Client: The target is a bacterial dinitrogenase iron-molybdenum cofactor biosynthesis domain-containing protein: MPMRVAIPDWDGHVSPVLDNANRCLLIEIEDGSVIGRETVVLAEGSPSSRALQLVKLRVDVLICCTITHALEAAIASHGVRVIRHICGSVKEVIDAFTVGGMIPQGFIMPGCLRRHREWEPPPE

The starting binder is a nanobody: QVQLQESGGGLVQPGGSLRLSCAASGSDFSELLLGWYRQPPGKQREWVATIDEDGETYYADSVKGRFAISRDNAKNTVYLQMNDLKPEDTAVYYCNAIEGPKESWGQGTQVTVSS

In silico complex, binder last:
């Protein structure tokens, strides 16, 4: 299944603060390639309300610059991976993520013999 | 509800320095995500800098290396030190605070950089 990645986007840059972001770029990634993208509105709301918006969008990974502890906890409680401290150009972030890959440390198989994307779905 | 009051704006020549202050009240300051934004004449408000709850700092590319955000939790105050000011830094500067579900803004302080 494609991985769905959300990136809050403001004028082509990762929104500096997720808590007040009002739009997000959704990208779908399959086998290291972007196979779809769309821009969605993020409605104002509590941390729990904003987290549920990401769940309804079937987001697997959120890439953001800054985020309050309360919102991060709410998002993570639904199993969404939050990658913080990623700031700057959205285009460069997407290029780095898809070309170089970002594999979350918890998903690296013990004894893996080949190079993978930095992130990949858990194996069965 | 957090209440915010900026001060320290003014007129300065290119290459000069100013320090903005923003006093906060009405909440636990240590739990606030704090930032500075600015609105140049006739333009949309733009982000300048953020300091998070853990004290990590983030800057817009246009001010990196020239501006420094800091917080003093004992004084409930966030600062923006602005060095090597340029005419394009002319704007109303706004303090911003986020406390969980709420976002608060100050009234703004004018910074004018002109010869």
């Amino acid at each position: 299944m494609p991985m769905r990645v959300a990136i809050p986007d403001w004028d082509g840059h990762v929104s500096p603060v997720l808590d007040n972001a009002n739009r997000c770029l959704l990208i779908e990634i399959e086998d290291g390639s972007v196979i779809g993208r769309e821009t969605v509105v993020l409605a104002e709301g509590s941390p729990s309300s904003r987290a549920l918006q990401l769940v309804k969008l079937r987001v697997d990974v959120l890439i953001c610059c800054t985020i309050t502890h309360a919102l991060e906890a709410a998002i993570a409680s639904h199993g969404v991976r939050v990658i913080r401290h990623i700031c700057g150009s959205v285009k460069e972030v997407i290029d780095a993520f898809t070309v170089g890959g970002m594999i979350p440390q918890g998903f690296i198989m013990p004894g893996c013999l080949r190079r993978h994307r930095e992130w990949e779905p858990p194996p069965e | 509800q957090v209440q915010l009051q900026e001060s320290g704006g003014g007129l300065v020549q290119p290459g000069g320095s100013l320090r903005l202050s923003c006093a906060a009240s009405g909440s636990d300051f240590s739990e606030l995500l704090l930032g500075w934004y600015r609105q140049p004449p006739g333009k949309q408000r733009e982000w300048v800098a953020t300091i998070d709850e853990d004290g990590e700092t983030y800057y817009a590319d246009s001010v990196k290396g020239r501006f420094a955000i800091s917080r003093d939790n004992a004084k409930n105050t966030v600062y923006l030190q602005m060095n090597d000011l340029k005419p394009e830094d002319t704007a109303v500067y706004y303090c911003n605070a986020i406390e969980g579900p709420k976002e608060s803004w100050g009234q703004g302080t004018q910074v004018t950089v002109s010869s």

How does it sit?

Consultant: Every structure and binding outcome here is computed, with nothing measured. Numbering runs sequentially along each chain.

The nanobody mainly grips target loops. In CDR1, L33 rests on target V17, I67 and T68. CDR2 covers target C65, T66, T68, H69, H85 and C87, while CDR3 reaches target D19, N20 and P47. Framework W47 lies against target P16, and framework Y37 hydrogen-bonds to target N20.

Client: What do the binder mutations T50L and E53S do?

Consultant: In CDR2, T50 touches target T66, and E53 lies along target T68 and H69, bonding to the latter's backbone. The modelled interface deteriorates sharply, leaving no reliable pose. Losing threonine's hydroxyl or glutamate's reach could be responsible.

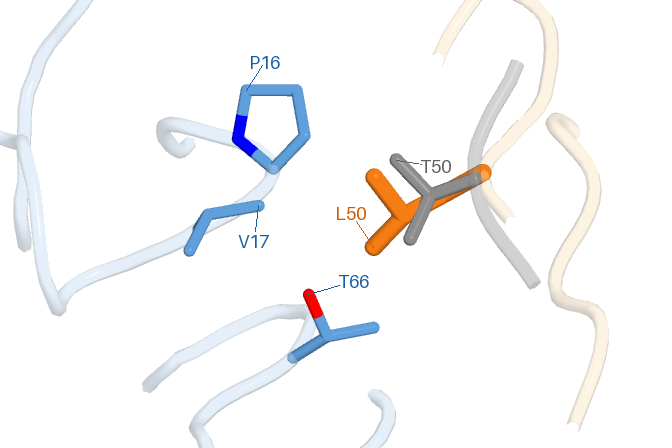
T50L near target P16, V17 and T66, with the old side chain gray, the new orange and target residues blue. The close-ups each come from a single predicted structure, whose polar contacts are dashed; the text follows the consensus of the predictions, so the two can differ.

Client: And E53R, D54Q and G100W?

Consultant: E53 and D54 both hydrogen-bond to target H69; CDR3's G100 grazes target D19, P47 and A70. This mutant is predicted to bind far worse and has no dependable placement. Removing both acids may release H69, or tryptophan may crowd the interface.

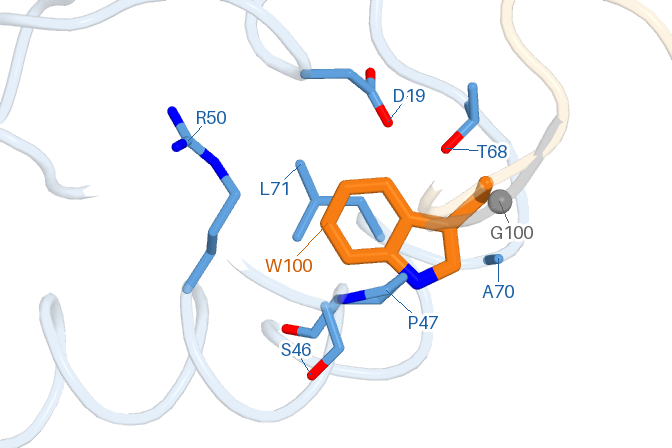
G100W overlaid on the earlier pose, near target D19, P47 and A70.

Client: How about Y58F, I98V and P101G?

Consultant: CDR2's Y58 contacts target C65, T66 and C87 and hydrogen-bonds to H85. CDR3's I98 touches target D19, N20 and T68, and P101 meets P47. Predicted binding is greatly reduced. The pose shifts: F58 loses the hydrogen bond, V98 touches target V17 and D19, and G101 makes little contact. Together, these trims may remove too much support.

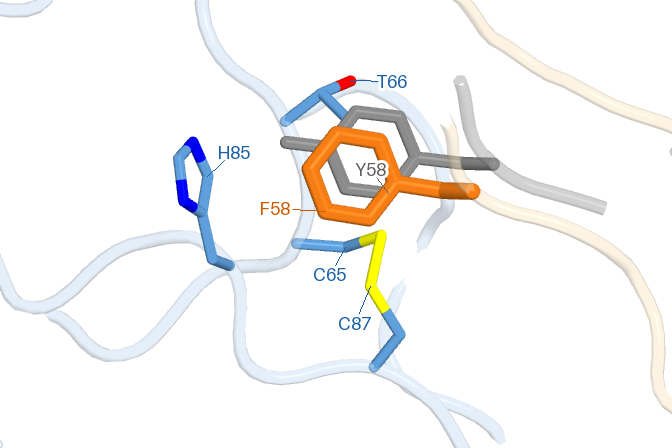
Y58F beside target C65, T66, H85 and C87.

Client: What about Y58F with L33I and E103D?

Consultant: Y58 bonds to target H85, L33 sits on V17, I67 and T68, and CDR3's E103 bonds to N20. The modelled interface improves, making this the running best. I33 and binder D52 both gain target T66, F58 packs against H85, and D103 keeps its bond while nestling against N20. Snugger packing plausibly helps, though I98 loses target T68.

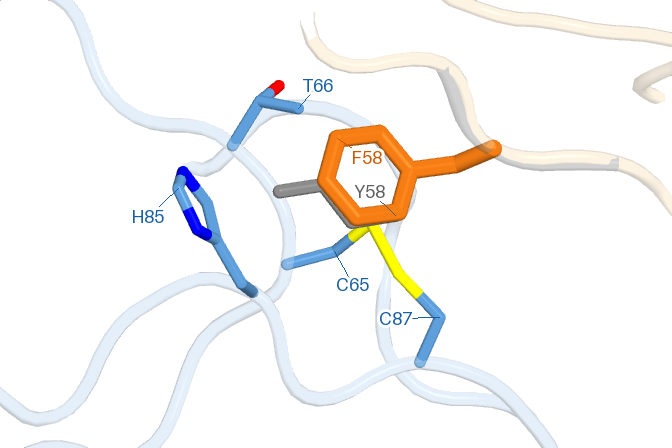
Y58F near target C65, T66, H85 and C87, with the old binder overlaid on the new pose.

Client: From there, E53S, F58L and N96L?

Consultant: E53 holds target T68 and H69, F58 covers C65, T66, H85 and C87, and CDR3's N96 brushes N20. These are predicted to destabilize the complex severely. No credible pose emerges, perhaps because serine is too short and leucine lacks a flat ring.

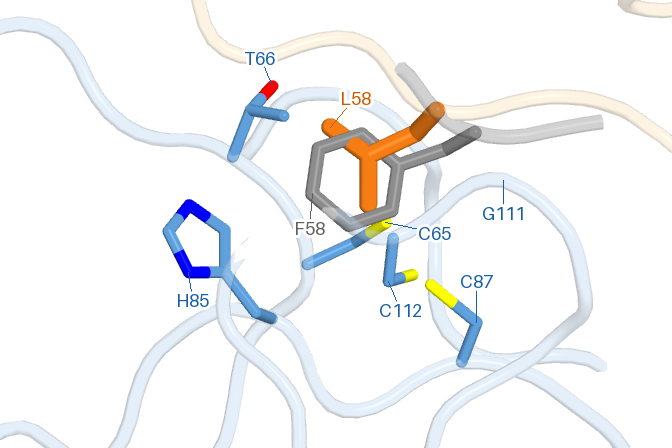
F58L near target C65, T66, H85 and C87.

Client: Suppose we take I33L, G100K and P101F?

Consultant: I33 spans target V17 and T66 through T68; G100 skims D19, and P101 skims G45, S46 and P47. The mutant is predicted to bind worse. F101 packs onto that trio, K100 hardly engages, and binder E56 gains a bond to target H85. However, L33 and D52 lose target T66, which may matter more.

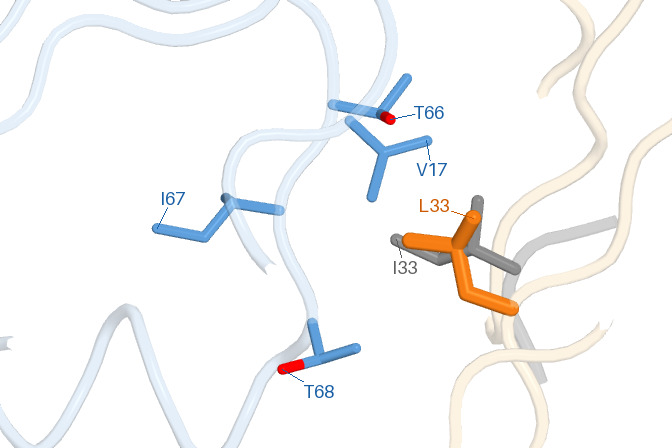
I33L beside target V17, T66, I67 and T68.

Client: And E53Y, D54N and P101Y?

Consultant: The acids bond to target H69, while P101 lightly touches the G45–P47 stretch. Predicted binding falls steeply. Y53 still touches target T68 and H69 and bonds to R84, and Y101 meets S46 and P47. Both hydrogen bonds to H69 vanish, a likely cost.

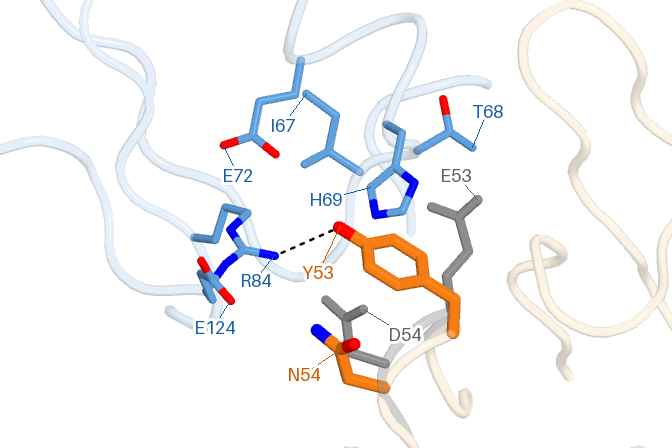
E53Y and D54N near target T68, H69 and R84.

Client: What happens with F58I and I98R?

Consultant: F58 covers the target's C65–C87 patch, and I98 touches V17, D19 and N20. The pair is predicted to weaken binding drastically, with no trustworthy pose. Isoleucine may fill the ring's space poorly, or arginine may be too long.

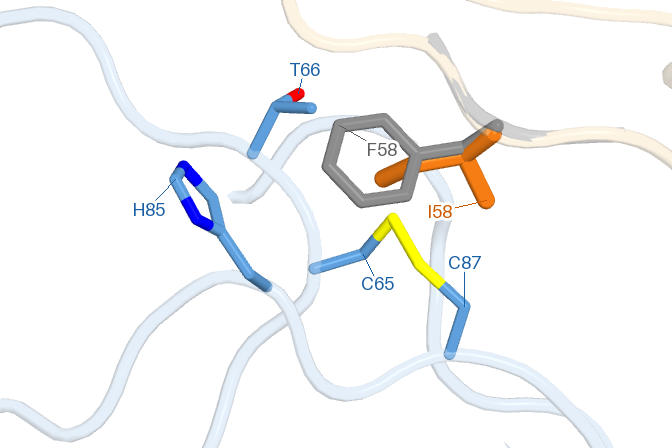
F58I overlaid on the earlier pose, near target C65, T66, H85 and C87.

Client: D52N, D54F and P101L?

Consultant: CDR2's D52 touches target T66 and bonds to H85, D54 bonds to H69, and P101 grazes G45 through P47. The modelled interface deteriorates badly and no clear placement survives. Stripping two acids from near target histidines and R84 may explain it.

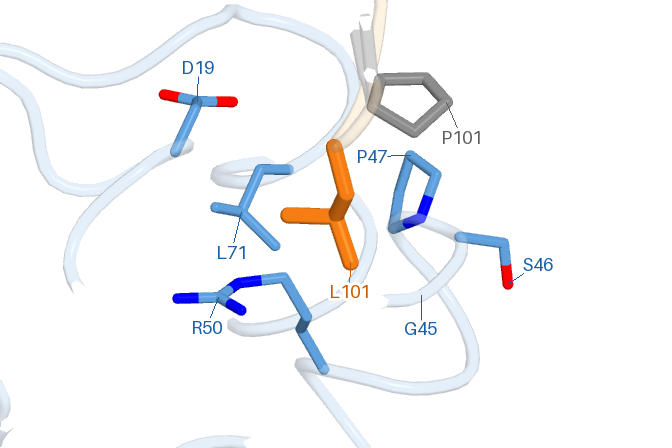
P101L near target G45, S46 and P47.

Client: How do D52T, F58Y and I98N fare?

Consultant: D52 and F58 share target T66 and H85; I98 meets V17, D19 and N20. Predicted binding is reduced. Y58 regains its bond to target H85, but T52 loses its own, and N98 retains only V17. Those losses probably outweigh the gain.

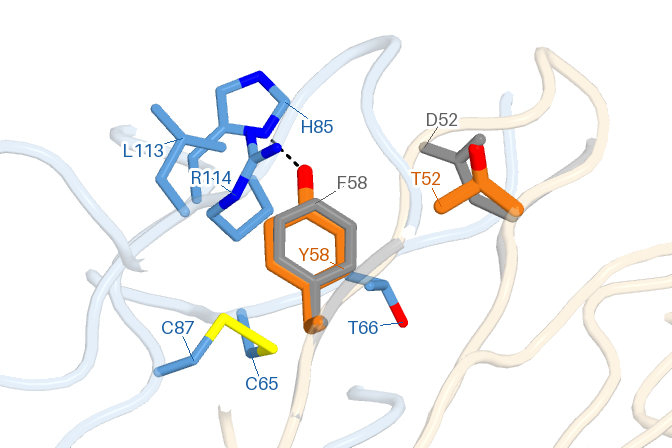
F58Y and D52T near target T66, H85 and C87, with the old binder overlaid on the new pose.

Client: And F58Y with T50N and D52G?

Consultant: All three original residues touch target T66, and D52 bonds to H85. This mutant is predicted to bind worse. Yet N50 bonds to target T66 and P16's backbone, Y58 bonds to H85, and binder E56 pairs with target R84. G52 loses nearly all contact, which the extra bonds apparently cannot offset.

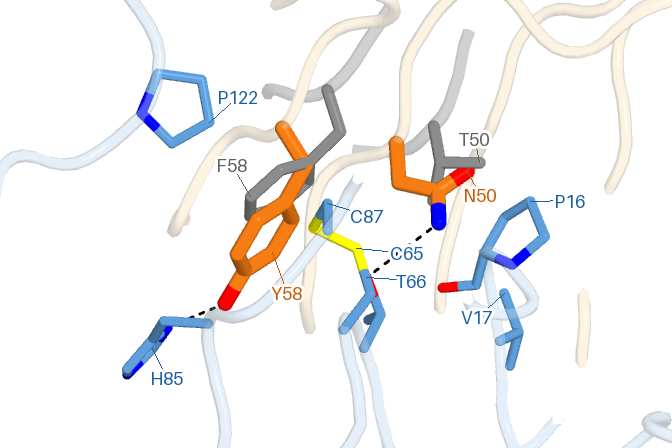
F58Y and T50N near target P16, T66 and H85.

Client: What of I33Y, D54H and F58I?

Consultant: I33 and F58 both pack against target T66, and D54 holds H69. These are predicted to destabilize the complex greatly, leaving its arrangement uncertain. Tyrosine may be too large, while the acid and phenyl ring may both be missed.

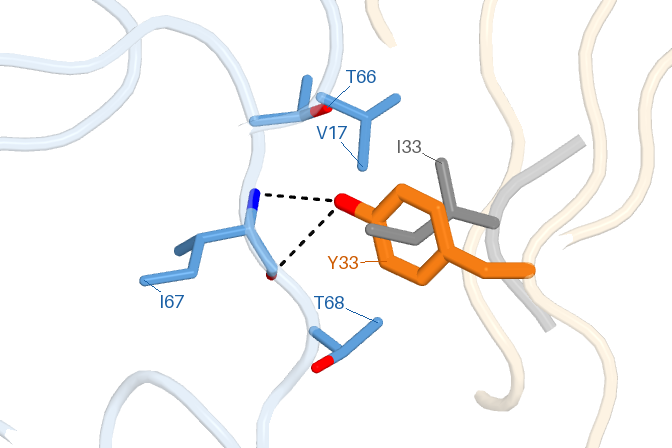
I33Y near target V17, T66, I67 and T68.

Client: Consider D52E, F58L and D103E.

Consultant: D52 bonds to target H85, F58 covers the C65–C87 patch, and D103 bonds to N20. Predicted binding is much reduced. E52 gains a salt bridge to target R84, but the pose shifts: L58 loses target C65, I33 loses T66, and D54 releases H69. Longer acids or the missing ring may disturb the fit.

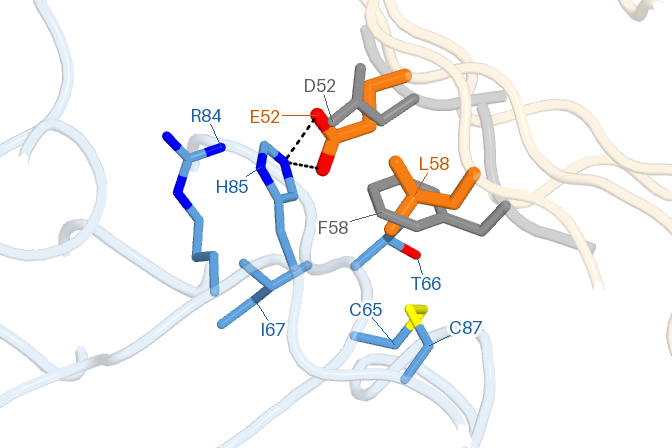
F58L and D52E near target T66, R84 and H85.

Client: And E56D with I98V?

Consultant: CDR2's E56 rests against target H85, and I98 against V17, D19 and N20. The pair is predicted to strengthen binding and becomes the running best. D56 adds a hydrogen bond to target H85, while V98 gives up N20. Binder W47 gains target W10, and P101 gains G45. Shorter side chains may seat the nanobody better.

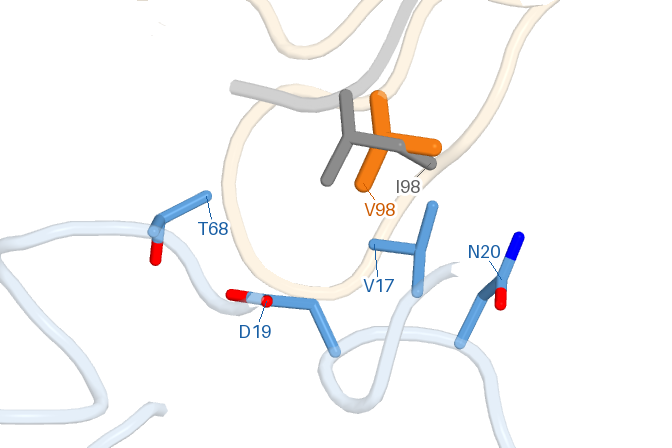
I98V near target V17, D19, N20 and T68.

Client: On that design, I33L, D54Y and V98I?

Consultant: I33 touches target V17 and T66 through T68, D54 bonds to H69 and pairs with R84, and V98 meets V17 and D19. The modelled interface deteriorates markedly. Y54 keeps the H69 bond and I98 regains N20, but the pose moves. The lost salt bridge and the loss of target T66 by L33 and D52 are plausible causes.

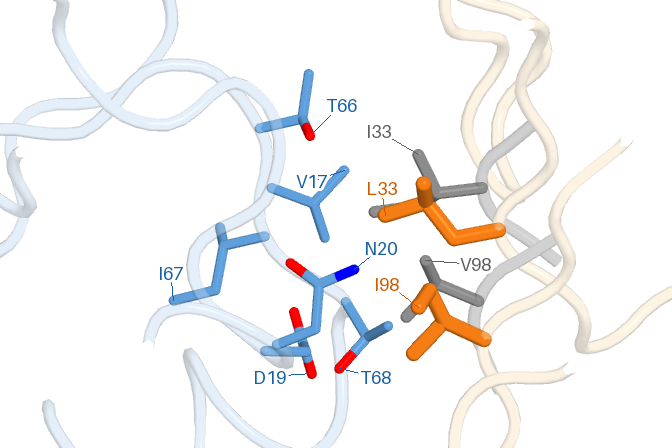
I33L and V98I near target V17, N20 and T66.

Client: What about D28I, G100A and P101G?

Consultant: CDR1's D28 has no persistent contact, G100 grazes target D19 and T68, and P101 touches G45. Predicted binding is improved, giving a new running best. A100 packs against target P47, G101 only skims the target, and I28 stays uninvolved. Alanine's methyl may fill a gap while glycine frees the loop, though neither is isolated.

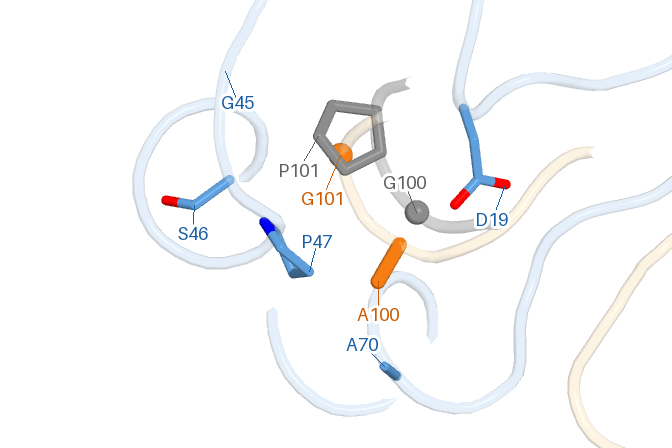
G100A and P101G near target G45, S46 and P47.

Client: Then G101I and D103E?

Consultant: G101 brushes target G45, S46 and P47, and D103 bonds to N20. These are predicted to weaken binding. I101 packs against all three, and E103 keeps the bond and adds packing, so the contacts don't explain the decline.

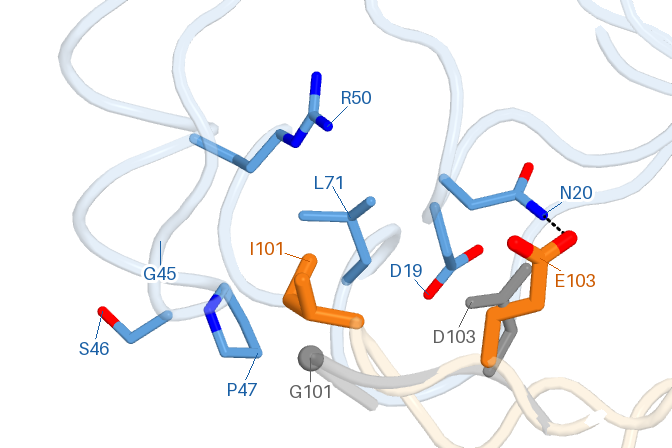
G101I and D103E near target N20, G45 and P47, with the old binder overlaid on the new pose.

Client: Which design is best overall?

Consultant: The one carrying D28I, L33I, E56D, Y58F, I98V, G100A, P101G and E103D: QVQLQESGGGLVQPGGSLRLSCAASGSIFSELILGWYRQPPGKQREWVATIDEDGDTFYADSVKGRFAISRDNAKNTVYLQMNDLKPEDTAVYYCNAVEAGKDSWGQGTQVTVSS

It is predicted to bind far better than the start, with a confidently modelled interface. It includes Y58F, I98V and P101G, which fared poorly together on the starting design, so context matters.

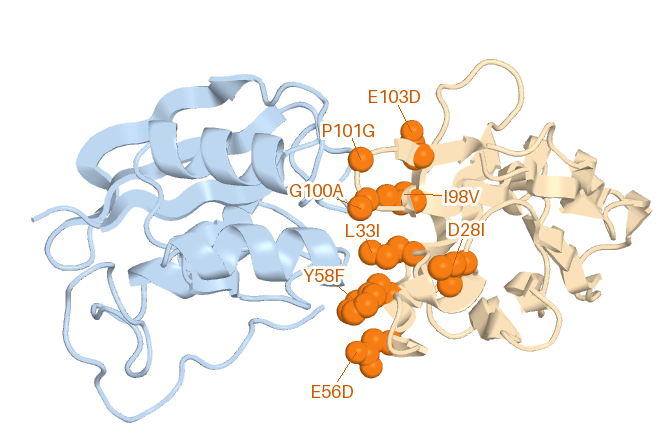
The final complex, target pale blue and binder pale orange, with changed side chains as orange spheres.

Client: So what does this target want?

Consultant: The predictions favor close packing around target T66 from binder I33, T50, D52 and an aromatic ring at 58, with framework W47 on target P16. They favor acids in CDR2: E53 and D54 hold target H69, D54 pairs with R84, and D56 bonds to H85. In CDR3 they favor compact residues: V98 on target V17 and D19, A100 on P47, and D103 bonding to N20.

Because mutations come in groups, individual preferences remain inferences. The predictions argue against replacing the binder's acids at 52 through 54, putting aliphatic residues at 58, or adding bulk at 100 and 101, even where it brings extra contact.